Interviewer: How does a small helical binder cover a greasy surface that has charged side chains along its edges?

Designer: That is the problem posed by this site on the homeodomain phBC6A51-type domain-containing protein from Anaerolineae. All structures and outcomes here are computed predictions, with no binding measurements behind them.

Interviewer: The target sequence is: MSKQENTENGITAKQSKAISALLTSRTIGEAATSAGVAERTLYTWLKRADFRGALREAQNELLDTTTRRLANGQTAALDTMEKLIQSARHESTRLTACVQWVNLFLRFNEVKNIEERLTELERQVQNGGK

The starting 83-residue minibinder is: MSIYEMMRERRQGFYELIRSDFSPDEQAEIEAMLAETDAAGAVVVANKDADPDRRAALMATYHDLSSALMHRIRDIVERKLNS

Computed backbone of the complex, before any changes:
């Protein structure tokens, strides 16, 4: 098992290319072609914990990047509410901005879509391994 | 930086802005909830390689704590608005 070490020990350059191809291709066959490896080789790698761990980490970073991009508009709304909290002269305006900040943050704080995507990818790997 | 760390920084910055609007008892309650939520998020990050069921459980715990914290802040603020 190799360990929880982040630096992805043991992942070769070819395997790293295959991980990138898996994240951008619709099928494992397309990923194999793009990475320049046999499809059977890719299925073999997908059964290894170190390779799956590296794939999961790459997927998490892609999802985190995508989530940050989608959140930029909500970030501007949060910034606006924070400015109102700092500068509003009336307590009711301040407290209303606090409520709105919380409502926006709750919408932004949804991690369920990330979990669902990761679960579906893991299911895909199991089915493709058959 | 992970999404969990980004959200933590955002929560912390917000709390610093509003802290003075809460009583000492409310501050203690919210600060304890903040610490608990932050710890749960750190556990999710530290367990990126755990099996899917364990990761799902850790993420659910974080989500529940984060939601409870935000709802509690909103409840307190709404009561102040209505007083």
């Amino acid at each position: 098992m190799s360990k929880q070490e982040n630096t992805e020990n043991g992942i070769t350059a070819k395997q790293s290319k295959a991980i990138s191809a898996l994240l951008t291709s619709r099928t494992i066959g397309e990923a194999a072609t793009s990475a320049g490896v046999a499809e059977r080789t890719l299925y073999t790698w997908l059964k290894r914990a170190d390779f799956r761990g590296a794939l999961r980490e790459a997927q998490n970073e892609l999802l985190d990047t995508t989530t940050r991009r989608l959140a930029n508009g909500q970030t501007a709304a949060l910034d606006t509410m924070e400015k109102l909290i700092q500068s509003a002269r009336h307590e009711s305006t301040r407290l209303t901005a606090c409520v709105q900040w919380v409502n926006l943050f709750l919408r932004f704080n949804e991690v369920k879509n990330i979990e669902e995507r990761l679960t579906e990818l893991e299911r895909q790997v199991q089915n493709g391994g058959k | 930086m992970s999404i969990y760390e980004m959200m933590r920084e955002r929560r912390q910055g917000f709390y610093e802005l509003i802290r003075s609007d809460f009583s000492p008892d409310e501050q203690a309650e919210i600060e304890a909830m903040l610490a608990e939520t932050d710890a749960a998020g750190a556990v999710v990050v530290a367990n990126k390689d755990a099996d899917p069921d364990r990761r799902a459980a850790l993420m659910a715990t974080y989500h529940d704590l984060s939601s409870a914290l935000m709802h509690r802040i909103r409840d307190i603020v709404e009561r102040k608005l209505n007083s």

What does R55W do in the binder's third helix?

Designer: Predicted binding is about the same. Neither side chain touches the target steadily, so the start remains our working design.

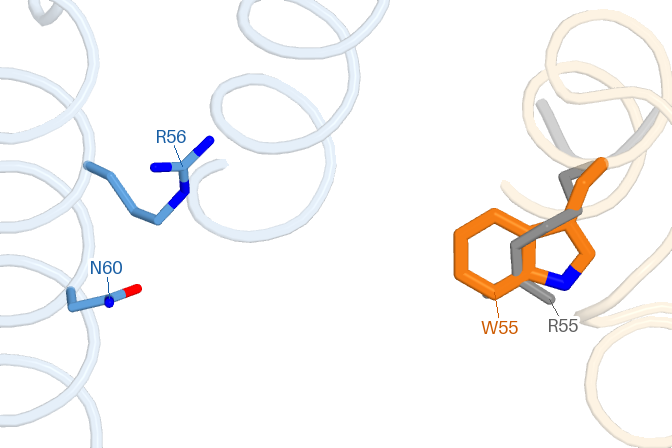
R55W near target R56 and N60, with the old side chain gray, the new one orange and target residues blue. Each close-up shows one of several predicted models, with close polar atoms joined by dashes; the text counts only contacts that most of the models share.

Interviewer: And R10H/R11M, in the first helix?

Designer: Expected affinity hardly moves, and the pair is dropped. Histidine keeps contact with target L78 but loses arginine's salt bridges to D79 and E82, suggesting they are dispensable. Position 11 touches target F105 either way.

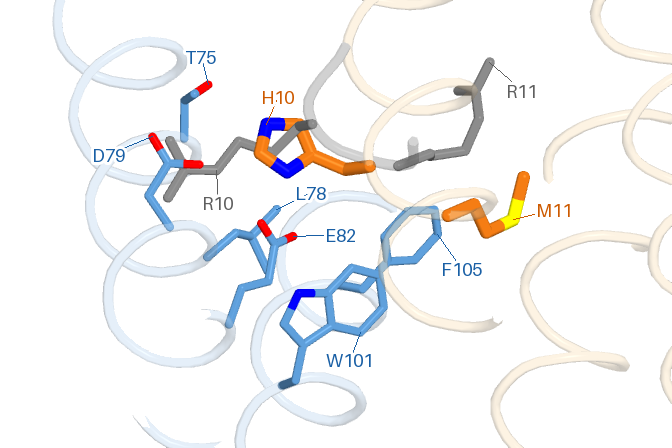
R10H/R11M with target L78, D79, E82 and F105.

Interviewer: What about D21L/D64E, in the first and third helices?

Designer: The modelled interface is comparable, so neither stays. Leucine trades a salt bridge with target R94 for glancing contacts, while position 64 has no steady partner before or after.

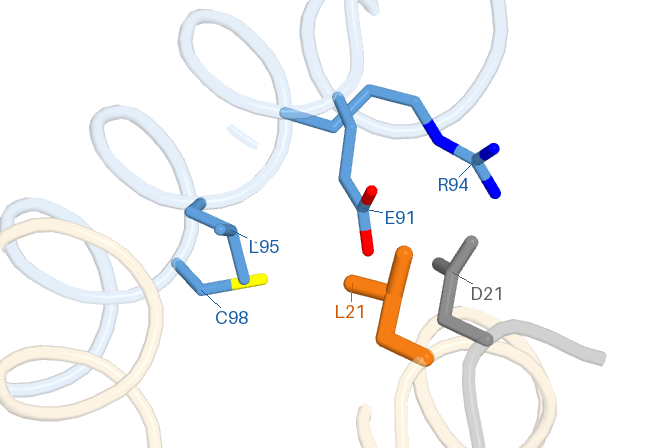
D21L with target E91, R94, L95 and C98.

Interviewer: M59R, in the third helix?

Designer: It makes little difference to predicted binding and is set aside. Methionine rests on target E115, whereas arginine, despite its complementary charge, only grazes E116.

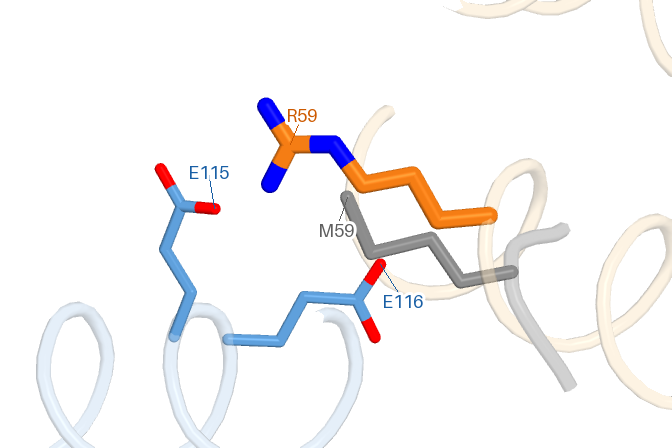
M59R with target E115 and E116.

Interviewer: Y4K, in the first helix?

Designer: This mutant is expected to bind similarly, so tyrosine stays. Neither residue holds a consistent contact in this pose.

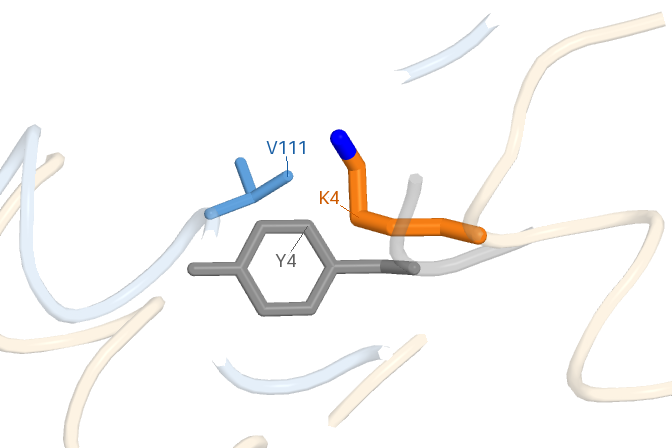
Y4K near target V111.

Interviewer: How does M70L, in the third helix, fare?

Designer: It is predicted to bind more tightly and becomes the working design. Leucine keeps methionine's contacts with target V102, F105 and L106 but leaves W101. The pose shifts, moving binder I3 from target T67 to K112 and pairing binder R55 with target E120. The shorter, less flexible side chain may seat the helix better on this hydrophobic patch.

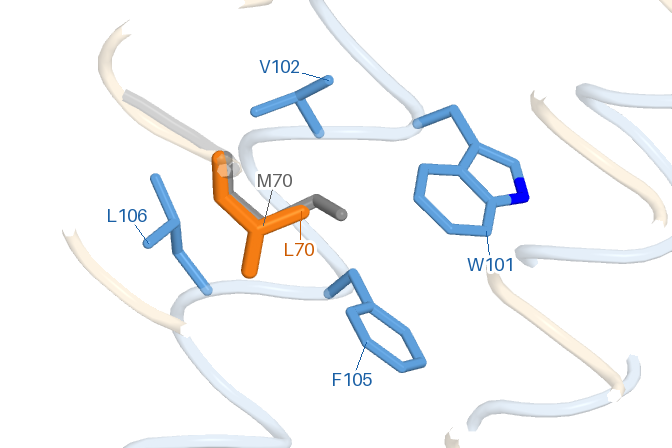
M70L with target W101, V102, F105 and L106, the old binder laid onto the new pose.

Interviewer: M7I/L17W, both in the first helix?

Designer: The modelled interface deteriorates, and both are discarded. Isoleucine keeps target F105 and F108 but loses N109. Tryptophan adds target I85 to leucine's E82 and Q86, while binder I18 loses I85 and C98. Crowding is plausible, though either mutation could be responsible.

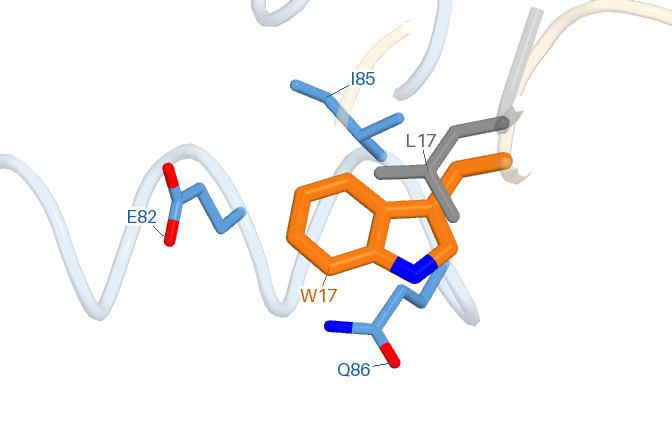
L17W with target E82, I85 and Q86.

Interviewer: What about D21L/H63Y?

Designer: This pair is expected to enhance affinity, and both join the working design. Leucine exchanges the salt bridge to target R94 for hydrophobic contact with L95. In the third helix, tyrosine still lies against target N109 and N113, but hydrogen-bonds to E116 instead of N109 and E110. Binder Y4 now bonds to E116 too. Tyrosine's longer reach may help, but neither mutation is tested alone.

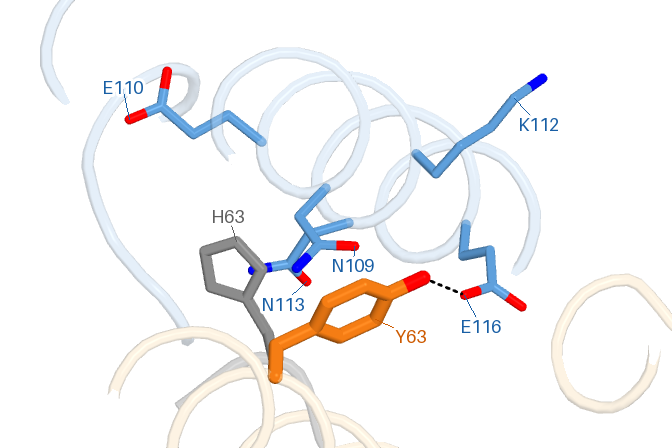
H63Y with target N109, E110, N113 and E116.

Interviewer: And F14V/L70I?

Designer: That mutant is predicted to bind far more weakly, so it is dropped. In the first helix, F14 spans target I85, C98, W101 and V102, whereas valine reaches only E82 and W101. Isoleucine keeps leucine's partners and adds W101. Losing the ring probably leaves hydrophobic surface uncovered, though isoleucine's different branching could also matter.

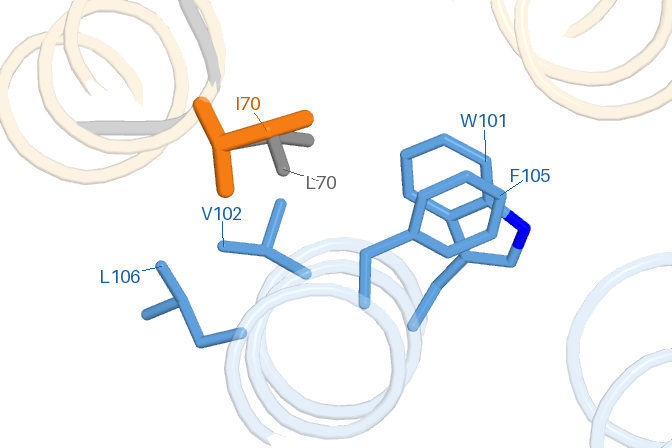
L70I with target W101, V102, F105 and L106, the old binder laid onto the new pose.

Interviewer: S66N/V77L, along the third helix?

Designer: Expected affinity stays level, and neither is adopted. Asparagine preserves serine's hydrogen bond to target N109. Leucine loses target L95 but still covers C98 and V99, so the chemistry is largely conserved.

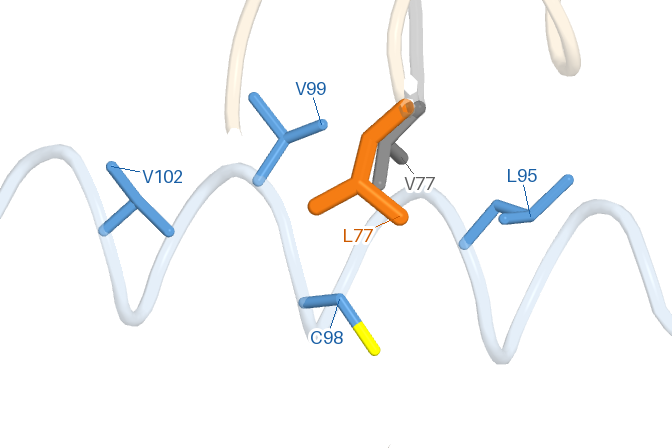
V77L with target L95, C98, V99 and V102.

Interviewer: What happens with L21V/L81K?

Designer: There is no clear change in predicted binding, and both leucines remain. Valine still touches target L95. At the third helix's end, lysine loses target S92 but keeps L95, presumably through its hydrocarbon stem.

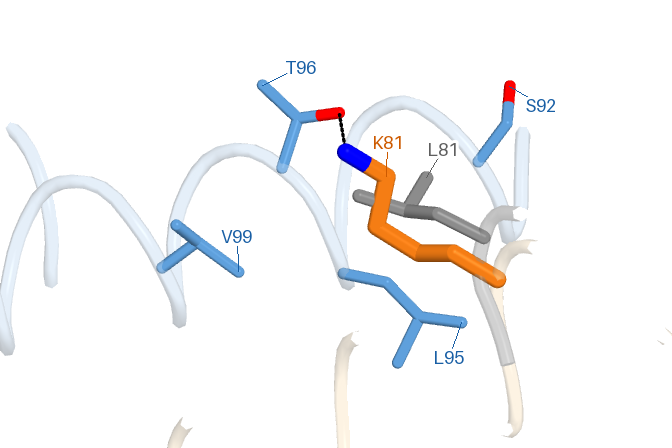
L81K with target S92, L95, T96 and V99.

Interviewer: M59R/Y63H?

Designer: The modelled interface deteriorates sharply, so the working design stands. Position 59 moves from target E116 to E115 and makes a backbone hydrogen bond with K112. Histidine touches target N109 and K112, but the bonds from binder positions 63 and 4 to target E116 vanish. M59R alone is neutral in the starting design, which casts suspicion on losing tyrosine, although that background differs.

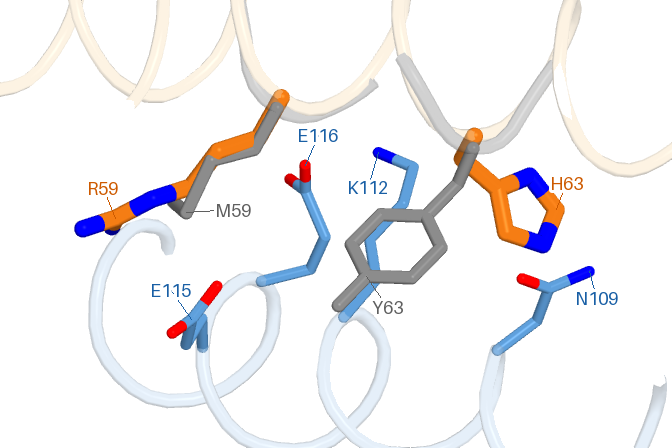
M59R/Y63H with target N109, K112, E115 and E116, the old binder laid onto the new pose.

Interviewer: How about L70Y/E78R, in the third helix?

Designer: These are expected to reduce affinity greatly, and neither is kept. Tyrosine gains target W101 but loses V102, while position 78 only brushes the target either way. A bulky ring with a polar tip may fit poorly where leucine sits, but the pairing prevents firm blame.

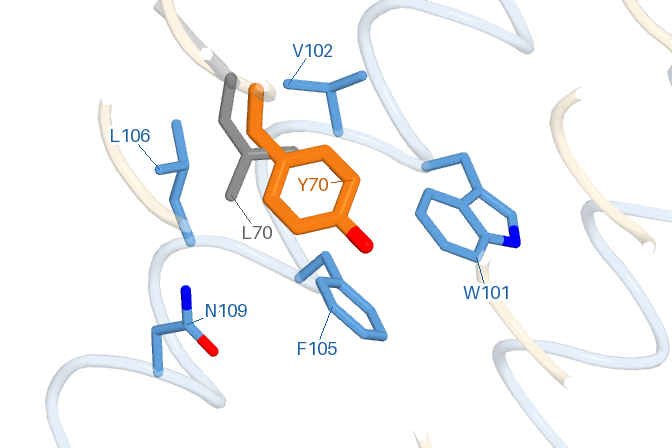
L70Y with target W101, V102, F105 and L106.

Interviewer: And M59Q?

Designer: Predicted binding is essentially unchanged, so methionine stays. Glutamine lies against target E116 just as methionine does, suggesting this contact need not be hydrophobic.

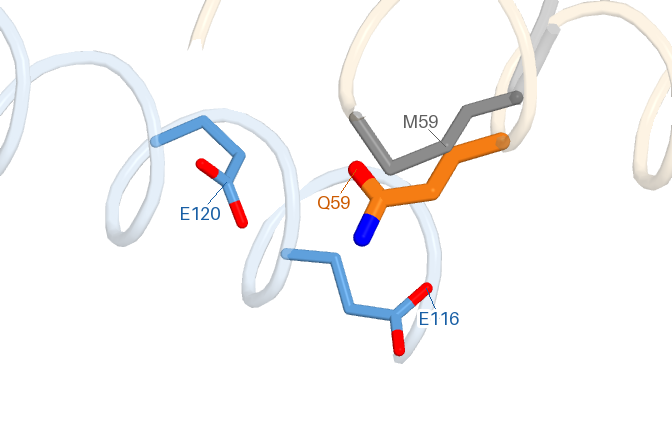
M59Q with target E116 and E120.

Interviewer: L17T/V77E?

Designer: This mutant is predicted to bind more weakly and is discarded. Threonine leaves target E82 and Q86 for I85. Glutamate loses target L95, though it hydrogen-bonds to the backbone of V99. Placing a charge on nonpolar surface may cost more than that bond returns, and threonine may contribute too.

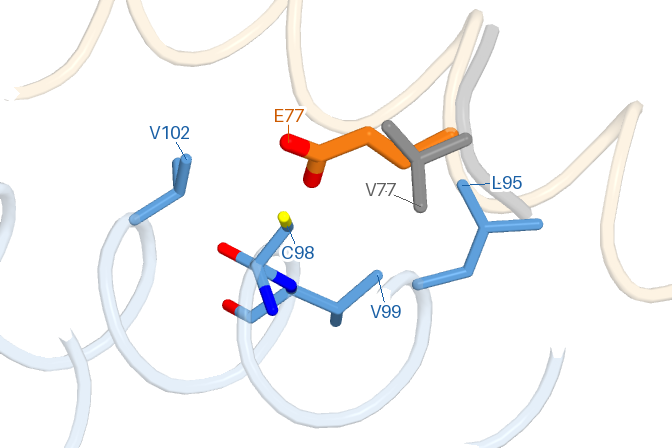
V77E with target L95, C98, V99 and V102.

Interviewer: What does R11K/L81H do?

Designer: The modelled interface is about as good, and the pair is not carried forward. Lysine keeps arginine's contact with target F105. Histidine retains target S92 and L95 and adds a hydrogen bond to T96, without evident benefit.

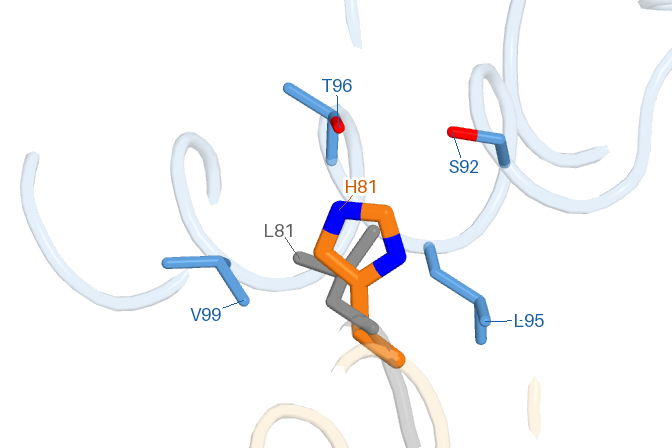
L81H with target S92, L95, T96 and V99.

Interviewer: And S20N/L70K?

Designer: Much weaker binding is predicted, and both are rejected. Beforehand, first-helix S20 only skims target R94, while L70 sits against target V102, F105 and L106. The mutant cannot be placed reliably, so its contacts offer no explanation. A charge on that hydrophobic patch is the likelier culprit, though only by inference.

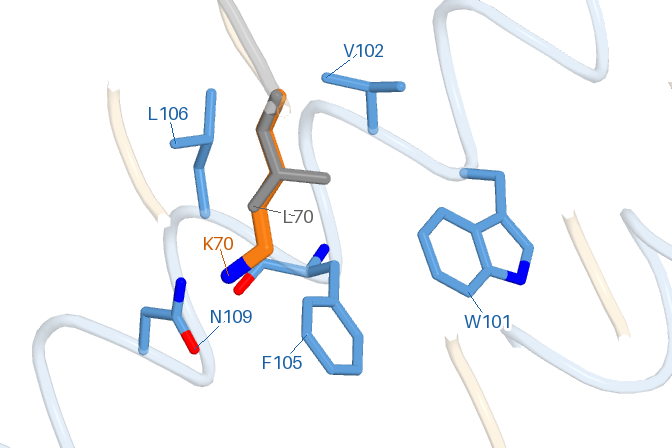
L70K with target W101, V102, F105 and L106, the mutant laid onto the earlier design's pose.

Interviewer: Which design comes out best overall?

Designer: The one carrying D21L/H63Y/M70L, which is predicted to bind far more tightly than the start, with a confidently modelled interface. Its sequence is: MSIYEMMRERRQGFYELIRSLFSPDEQAEIEAMLAETDAAGAVVVANKDADPDRRAALMATYYDLSSALLHRIRDIVERKLNS

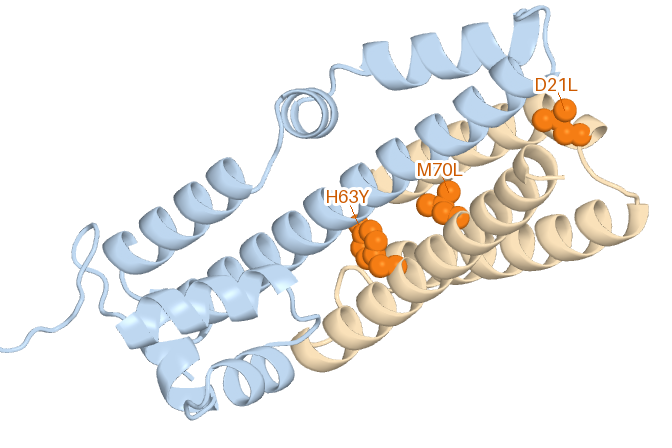
The final complex, with the target pale blue, the binder pale orange and the D21L/H63Y/M70L side chains as orange spheres.

Interviewer: So what does this target want from a binder?

Designer: The predictions favor a hydrophobic core shared by the first and third helices. Binder F14 spreads its ring over target I85, C98, W101 and V102, leucine at 70 meets target V102, F105 and L106, and aliphatic residues at 21 and 77 cover the target around L95 and V99. At the polar end, they favor tyrosine at 63, which joins binder Y4 in hydrogen-bonding to target E116.

Binder positions 11, 66 and 81 appear more tolerant, and extra polar contacts do not reliably help. The changes to avoid are shrinking F14, putting charge at 70 or 77, straying from leucine's shape at 17 or 70, and giving up Y63. Each of those warnings comes from paired mutations, so the individual costs remain uncertain.